# Interface substitutions in a nanobody against a fungal BTB domain protein

The target is a BTB domain-containing protein from the Colletotrichum orchidearum species complex, and the sequence used may represent a single domain. Its modelled binding site spans helices and adjoining loops.

Target sequence: MGNSKTTPRPMAKTCDETATPPGEVPAAVTAASLIEIPIDPDGDLILRAGSELEGAEKAFRVCSNAMRRSSVVWKKMLFGPFKESKPGSGPWIVDLPEDDPRGLEVLLRIIQTNYSKDPPKLSLTELYHLMQLANKYDMISIIPPATASTWVQVVKNLSAKDTAKGSVLAKVLYIAWELG

Starting nanobody (VHH) sequence: EVQLLESGGGLVQPGGSLRLSCAASGRTFSTHEIGWFRQAPGKGREFVATIFWALGLTYYGDSVKGRFTISRDNSKNTAYLQMNSLRAEDTAVYYCAAERPDQQDWWEDEGDAYWGQGTQVTVSS

Computed backbone of the complex, before any changes:
Amino acid sequence: MGNSKTTPRPMAKTCDETATPPGEVPAAVTAASLIEIPIDPDGDLILRAGSELEGAEKAFRVCSNAMRRSSVVWKKMLFGPFKESKPGSGPWIVDLPEDDPRGLEVLLRIIQTNYSKDPPKLSLTELYHLMQLANKYDMISIIPPATASTWVQVVKNLSAKDTAKGSVLAKVLYIAWELG
Amino acid sequence: EVQLLESGGGLVQPGGSLRLSCAASGRTFSTHEIGWFRQAPGKGREFVATIFWALGLTYYGDSVKGRFTISRDNSKNTAYLQMNSLRAEDTAVYYCAAERPDQQDWWEDEGDAYWGQGTQVTVSS
């Protein structure tokens, strides 16, 4: 028997009724109970980020239609024929094991809720990870101009004061290039 | 504006394997899908597999699930279709196709996709 039987269909969460007795998220896809962060308390989709990264994995409840409007990449992932699309039954849970939870949270709050006039304060490393995610999901354009200007100013101040390592400079240049 | 060049077709016995390649050149975008369709003699074109380039997400037609695998190599701008456990019914001209920038749901309606020239796969004892 060749390799035609090698992979079970990856993860149609809709094809596996929950293994837990109370009918919550299927136990097979749940590590431990994660604290759910309600970006949209009425949201229909849970994004679980960072299980393969150091630090805490986080789960975000979001509105799928806001995701769709924010990016062609999210639209194709969530509303295409892929396993990440809405299941026929049960909760809609999408795992993003390589995605930085902090950077993702900031992007999700940009598209689901408006920050006040002051964008969140981020370290250089946090902003770098955020920019990688914004690029991955084609979300650079949804960053509000005032927020982008604030972040550009932060990295310019760091480049002027930090004489140290090439890795810092590389991150600064990447962020400035993306935000323009 | 996209050029697609298929290769790897040929004659193979039932149960055998074959790998098709689709080299893309010209302007491509990571937010697009590249995929495979096939057309057997006297039949309409059938969806085989698609890959969403940006994230590597894949989707397969029912007739090939579990036997075929689509993949990509970003450095070569090339998509691959690994075909295992081949059957006589897999005999067809296989076309690589790339989604147009504004195209949606192309696995159901290929519309005006960009098409390669096709490569013949023949499964015969």

All structures and outcomes here are computed rather than measured, so real binding may differ. Numbering is sequential along each chain and follows no antibody scheme.

On the target, Val72, Val73, Met77, Pro81, Phe82 and Tyr137 offer nonpolar surface, bordered by charged Lys75, Lys76, Glu84, Lys136 and Asp138. The binder meets this site with its three recognition loops, CDR1 to CDR3. Each step modifies the best design so far, initially the starting nanobody, and is compared with it.

## Step 1: Phe52Val and Leu55Lys

In the binder's CDR2, Phe52 rests against target Val73, Lys76 and Phe82, and Leu55 against target Val73, Met77, Lys136 and Tyr137. Here Phe52Val with Leu55Lys sharply lowers predicted binding. The variant cannot be placed reliably. Valine probably leaves nonpolar surface uncovered, while lysine would bring positive charge close to target Lys136.

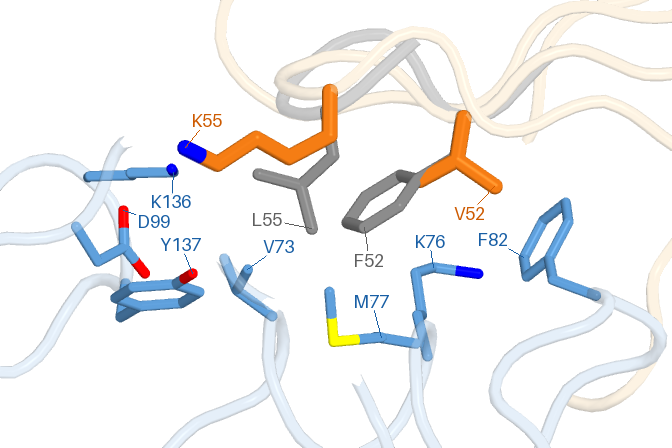
Phe52Val and Leu55Lys overlaid on the earlier pose near target Val73, Phe82 and Lys136, with old side chains gray, new ones orange and target residues blue. Throughout, dashed lines are the polar contacts of just the one model drawn; some don't hold up in repeat predictions, and the text doesn't count them.

## Step 2: Phe52Leu and Thr58His

Leucine replaces binder Phe52 against target Val73, Lys76 and Phe82, and histidine replaces CDR2 Thr58, which grazes target Phe82. This variant is predicted to underperform the best design so far by a wide margin. Leu52 loses target Val73 and His58 stays peripheral, although binder Thr31 gains target Val73 and Asp138. Reduced packing at position 52 may matter in this setting, but neither substitution is isolated.

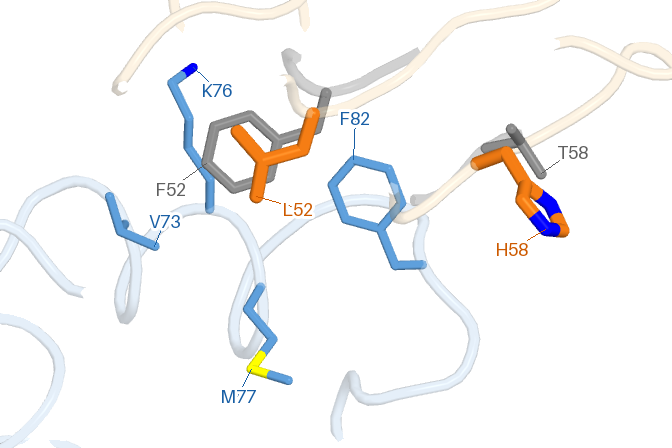
Phe52Leu and Thr58His beside target Val73, Lys76, Met77 and Phe82.

## Step 3: Gln104Asp and Trp107Ser

In CDR3, Gln104 brushes target Lys75 and Trp107 covers target Gly80 and Pro81. The modelled grip of the Gln104Asp and Trp107Ser variant loosens greatly. The binder shifts, Asp104 forms a salt bridge with target Lys75, and Ser107 has no lasting contact. The new ion pair may not repay the lost tryptophan packing in this pose.

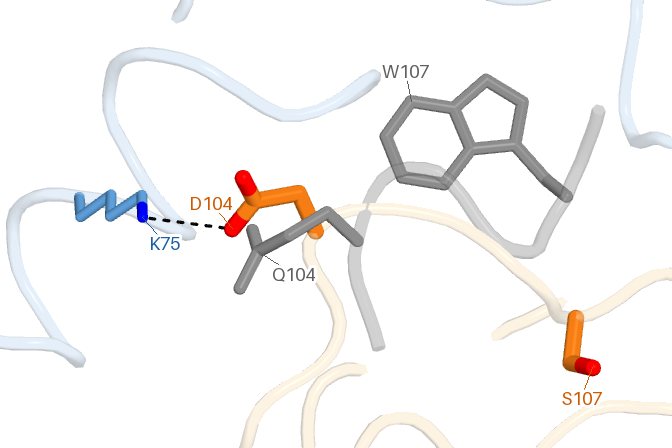
Gln104Asp and Trp107Ser with target Lys75, the old binder overlaid on the new pose.

## Step 4: Phe52Tyr and Leu55Met

Binder Phe52, beside target Lys76 and Phe82, gains a hydroxyl, and Leu55, beside target Met77 and Tyr137, becomes methionine. The predicted result is that binding deteriorates severely. The pose shifts, yet both residues keep their partners, so the contacts do not explain the loss.

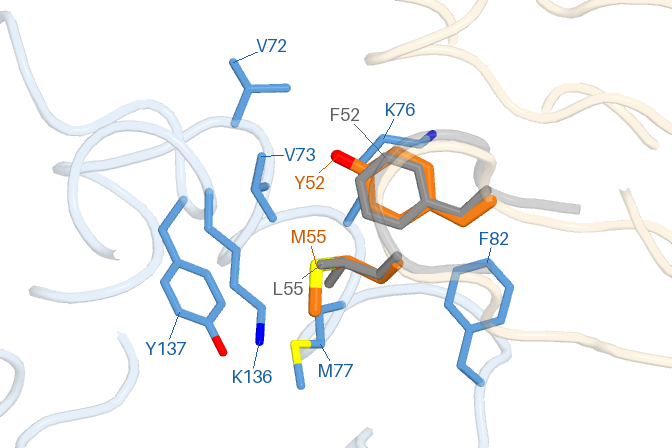
Phe52Tyr and Leu55Met among target Val73, Lys76, Met77, Phe82 and Tyr137.

## Step 5: Phe52Trp and Asp105Trp

Binder Phe52 contacts target Val73, Lys76 and Phe82, whereas CDR3 Asp105 has no stable partner. When tryptophan is introduced at both positions, predicted binding declines steeply. Trp52 adds target Met77 and Trp105 stays unengaged, but the pose shifts and binder Leu55 loses target Val73, Met77 and Tyr137. The larger ring at position 52 plausibly displaces this neighbour.

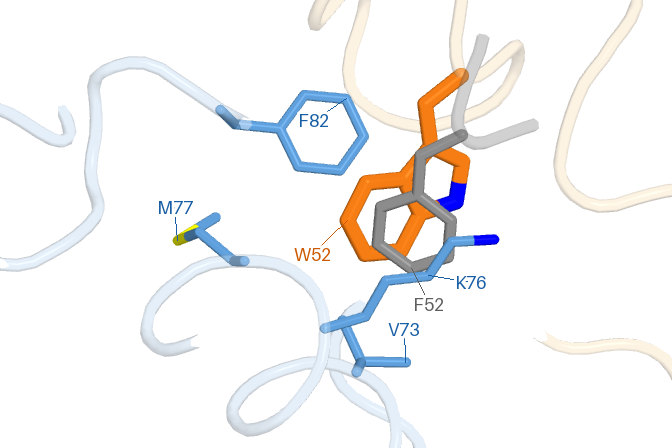
Phe52Trp beside target Val73, Lys76, Met77 and Phe82.

## Step 6: Phe52Tyr and Leu55Tyr

Tyrosines replace binder Phe52 and Leu55, which share target Val73 and reach Phe82 and Tyr137, respectively. Here the pair greatly lowers expected binding. No dependable pose emerges, perhaps because the bulkier, hydroxyl-bearing side chains crowd the nonpolar patch.

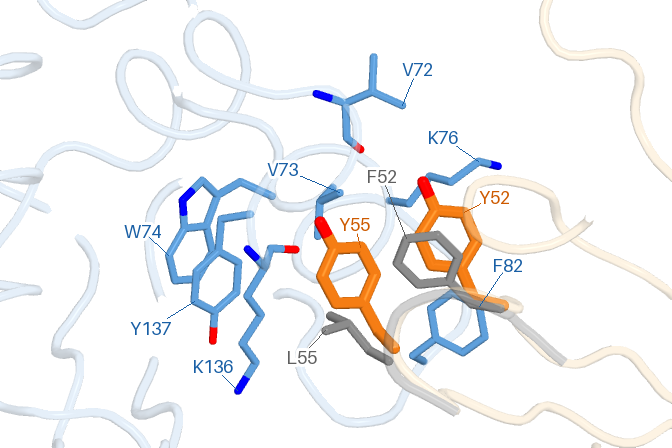
Phe52Tyr and Leu55Tyr overlaid on the earlier pose near target Val73, Phe82 and Tyr137.

## Step 7: Glu33Gln and Tyr59Trp

CDR1 Glu33 forms a salt bridge with target Lys76, and CDR2 Tyr59 lies against target Pro81 and Phe82. The binder carrying Glu33Gln and Tyr59Trp falls far short of the best design so far in predicted binding. Trp59 keeps the same partners, while Gln33 only skims target Lys76 and Phe82. Lost charge pairing or added bulk may outweigh a new backbone hydrogen bond between binder Thr31 and target Lys76.

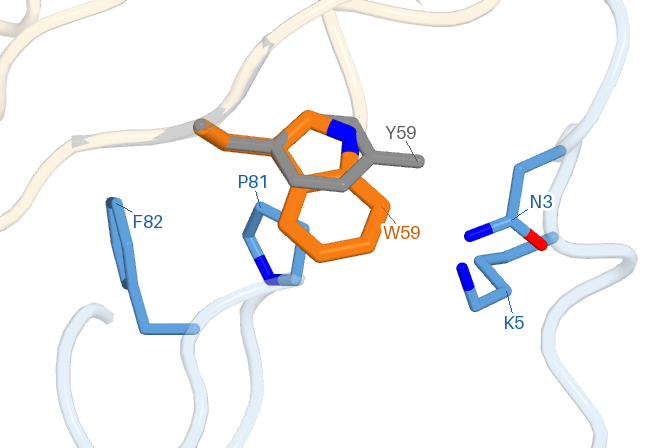
Tyr59Trp near target Pro81 and Phe82, the old binder overlaid on the new pose.

## Step 8: Leu55Pro and Tyr59Arg

Proline replaces binder Leu55, which spans target Val73, Met77, Lys136 and Tyr137, and arginine replaces Tyr59 at target Pro81 and Phe82. The variant's computed grip loosens markedly. Arg59 retains its partners, but Pro55 reaches only target Val73. Proline is probably too short for this patch and may also constrain the loop.

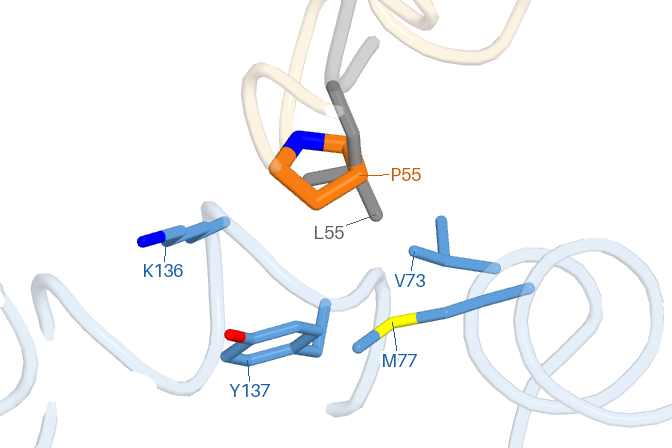
Leu55Pro with target Val73, Met77, Lys136 and Tyr137.

## Step 9: Leu55Pro and Gln104Asn

Proline again replaces binder Leu55 on the patch around target Met77 and Tyr137, while Gln104, lightly touching target Lys75, becomes asparagine. In the prediction, binding deteriorates drastically. The binder's placement is uncertain. Proline is common to this step and the last, making it the likelier cause, though it is never tested alone.

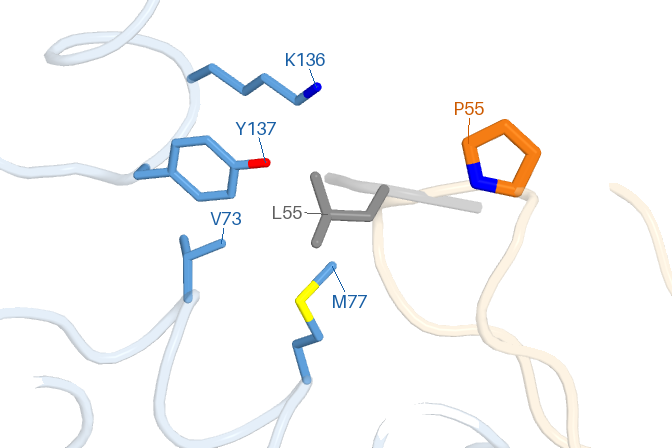
Leu55Pro overlaid on the earlier pose near target Val73, Met77, Lys136 and Tyr137.

## Step 10: Phe52Trp and Leu57Glu

Binder Phe52 and Leu57 share target Phe82, and Leu57, also in CDR2, meets target Met77 and Glu84. When Phe52Trp and Leu57Glu are introduced, modelled binding declines sharply. No reliable complex results. Glutamate may be repelled by target Glu84, and tryptophan may again crowd the loop.

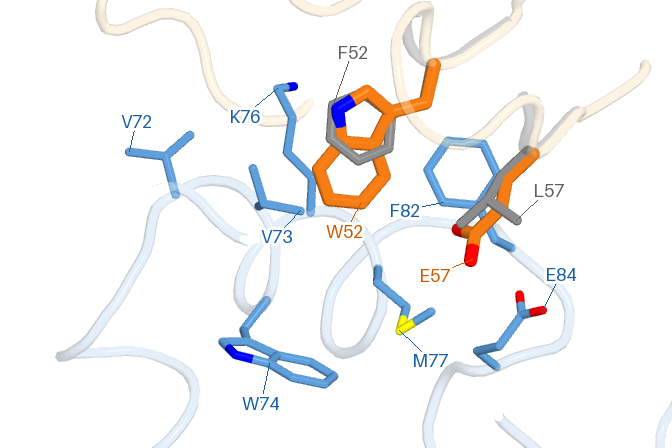
Phe52Trp and Leu57Glu overlaid on the earlier pose near target Met77, Phe82 and Glu84.

## Step 11: Phe52Gln and Glu99Gln

Binder Phe52 leans on target Val73, Lys76 and Phe82, and CDR3 Glu99 forms a salt bridge with that lysine. Here glutamine at both positions strongly lowers predicted binding. The pose is unresolved, plausibly because nonpolar packing and charge pairing are removed together.

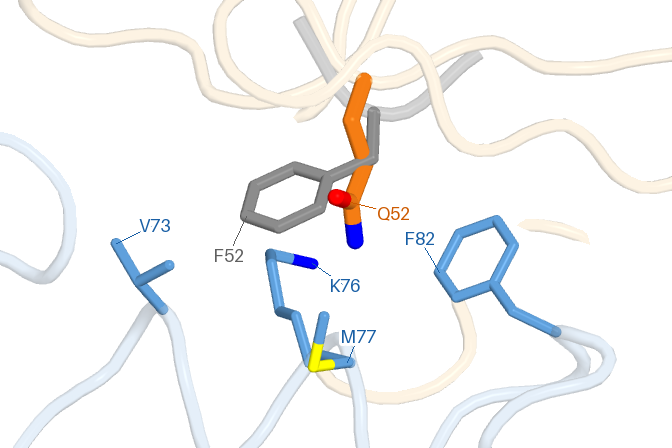
Phe52Gln overlaid on the earlier pose near target Val73, Lys76, Met77 and Phe82.

## Step 12: Tyr59His and Glu99Asp

Binder Tyr59, against target Pro81 and Phe82, takes a smaller ring, and Glu99, paired with target Lys76, becomes a shorter acid. This variant is predicted to outperform the best design so far, and both substitutions are carried forward. His59 and Asp99 preserve those interactions in a shifted pose. Shorter side chains may seat the binder better, but the contacts alone do not explain the gain.

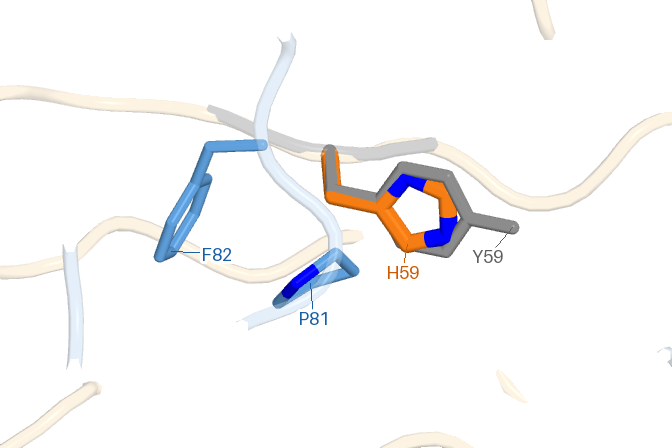
Tyr59His near target Pro81 and Phe82, the old binder overlaid on the new pose.

## Step 13: Phe52Leu and Trp107Ser

In the updated binder, Phe52 still meets target Val73, Lys76 and Phe82, and Trp107 covers target Gly80 and Pro81. The predicted grip of the Phe52Leu and Trp107Ser variant tightens, and both substitutions are kept.

The pose shifts, Leu52 trades target Val73 for Met77, and Ser107 only grazes target Pro81. Binder Thr31 gains a backbone hydrogen bond to target Lys76, while binder Thr50 and Gln104 settle against target Phe82 and Lys75, respectively. Binder Thr31 leaves target Val72, and Glu33 loses its salt bridge. Both substitutions appeared earlier in much poorer variants, so their value probably depends on each other or on His59 and Asp99, unless their earlier partners caused those losses.

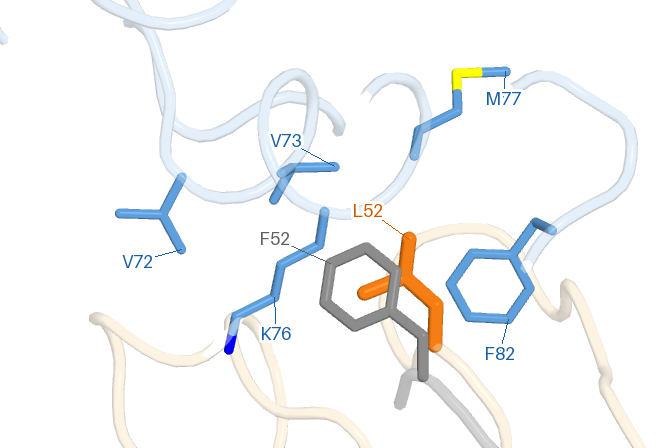
Phe52Leu among target Val73, Lys76, Met77 and Phe82.

## Step 14: Thr31Leu and Asp105Gly

CDR1 Thr31 now contacts target Asp138 besides bonding to Lys76, and binder Asp105 lies against target Pro81. With Thr31Leu and Asp105Gly, predicted binding holds about steady, and neither is adopted. Leu31 keeps target Asp138 without the hydrogen bond, and Gly105 disengages, suggesting that the lost interactions are minor or compensated.

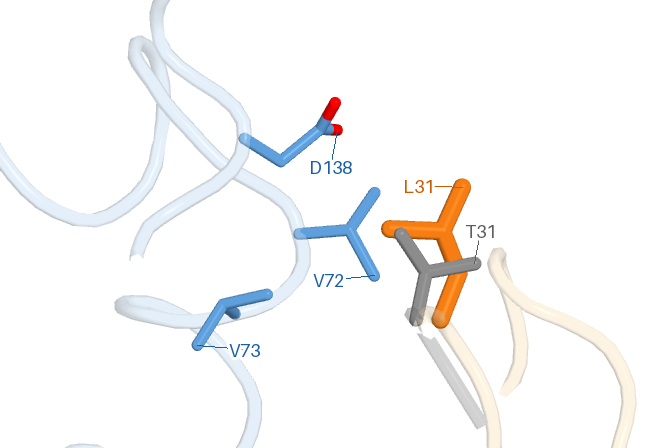
Thr31Leu near target Val72, Val73 and Asp138.

## Step 15: Leu55Met and Leu57Pro

Binder Leu55 and Leu57 flank target Met77, extending to target Val73 and Phe82, respectively. When Leu55Met and Leu57Pro are introduced, expected binding declines greatly. Met55 exchanges target Val73 for Leu96, Pro57 loses target Met77, and binder Gln104 leaves target Lys75. The pair probably fits the nonpolar surface less closely than the leucines do.

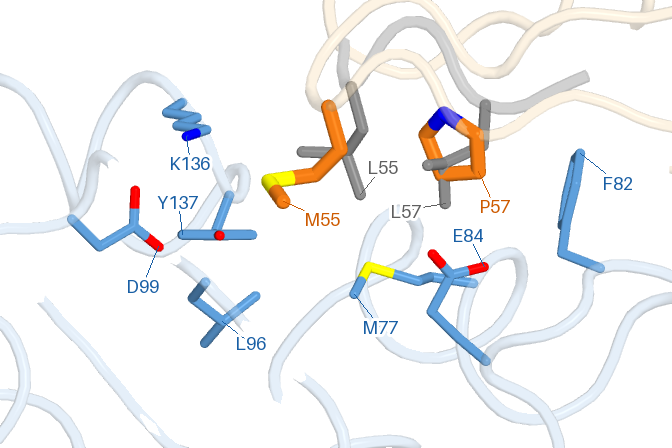
Leu55Met and Leu57Pro among target Met77, Phe82, Glu84, Leu96 and Tyr137.

## Step 16: Leu52Ile and Ala54Val

In CDR2, Leu52 contacts target Lys76, Met77 and Phe82, and Ala54 touches target Val73. Here Leu52Ile with Ala54Val lowers predicted binding, though less severely than the previous pair. Ile52 loses target Met77 and Val54 moves to target Lys136. As the pose shifts, binder His32 engages the target while Thr31 and Glu33 lose contacts. Branching close to the backbone may suit this loop poorly.

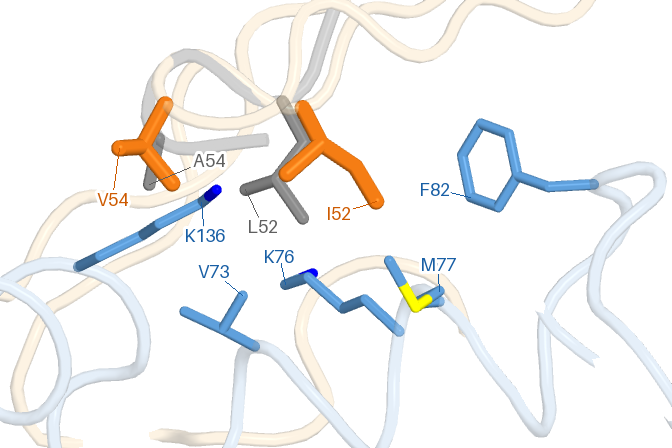
Leu52Ile and Ala54Val beside target Val73, Met77, Phe82 and Lys136.

## Step 17: Glu33Asp and Leu57Ala

Binder Glu33 and Leu57 both rest on target Phe82, with Leu57 also reaching target Met77 and Glu84. The binder carrying Glu33Asp and Leu57Ala is predicted to bind far more weakly than the best design so far. It has no trustworthy pose, possibly because shortening both side chains uncovers the surface around target Phe82.

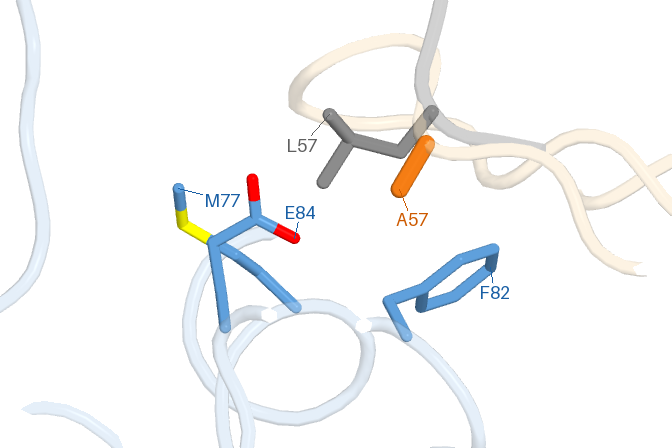
Leu57Ala overlaid on the earlier pose near target Met77, Phe82 and Glu84.

## Step 18: Ser30Asn and Asp99Leu

CDR1 Ser30 brushes target Val73, and binder Asp99 forms the salt bridge to target Lys76. The modelled grip of the Ser30Asn and Asp99Leu variant loosens greatly. Asn30 makes no persistent contact and Leu99 scarcely reaches the lysine. Binder His32 again gains contacts as Thr31 and Glu33 lose theirs. Leaving target Lys76 without an acidic partner is the likeliest cause.

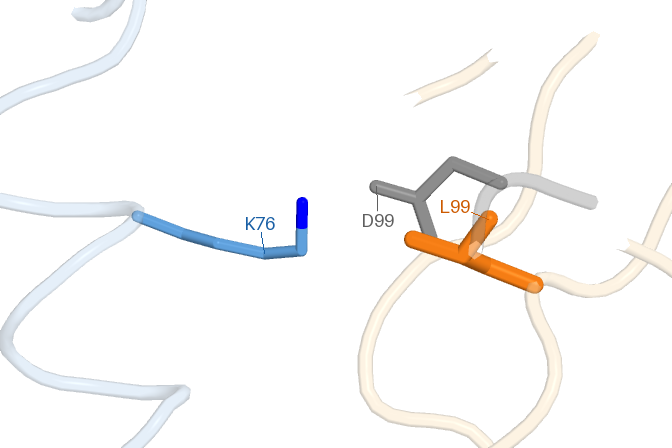
Asp99Leu beside target Lys76.

## The resulting design and what the target favors

The best design overall comes from step 13. It carries Phe52Leu, Tyr59His, Glu99Asp and Trp107Ser and is predicted to bind better than the starting nanobody.

Final sequence: EVQLLESGGGLVQPGGSLRLSCAASGRTFSTHEIGWFRQAPGKGREFVATILWALGLTHYGDSVKGRFTISRDNSKNTAYLQMNSLRAEDTAVYYCAADRPDQQDWSEDEGDAYWGQGTQVTVSS

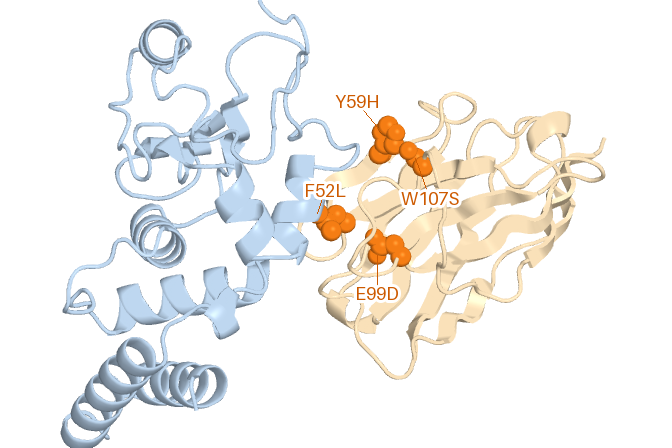
The whole final complex, with the target pale blue, the binder pale orange and side chains that differ from the start as orange spheres.

The final interface is modelled with confidence, but substitutions always come in pairs, so individual preferences remain inferences. The predictions favor a nonpolar CDR2, with leucines at binder positions 52, 55 and 57 surrounding target Met77 and together reaching Val73, Phe82 and Tyr137. They also favor a compact ring at position 59, against target Pro81 and Phe82, combined with a short acid at position 99 for target Lys76. Binder positions 31 and 105 appear more tolerant, while Leu52 and Ser107 are favored only together and alongside His59 and Asp99.

The predictions disfavor rings larger than phenylalanine at position 52, proline or charge at positions 55 and 57, and removal of the acid at position 99. Even conservative changes in CDR2 can accompany large predicted losses, so this surface appears to need a matching shape as well as nonpolar side chains.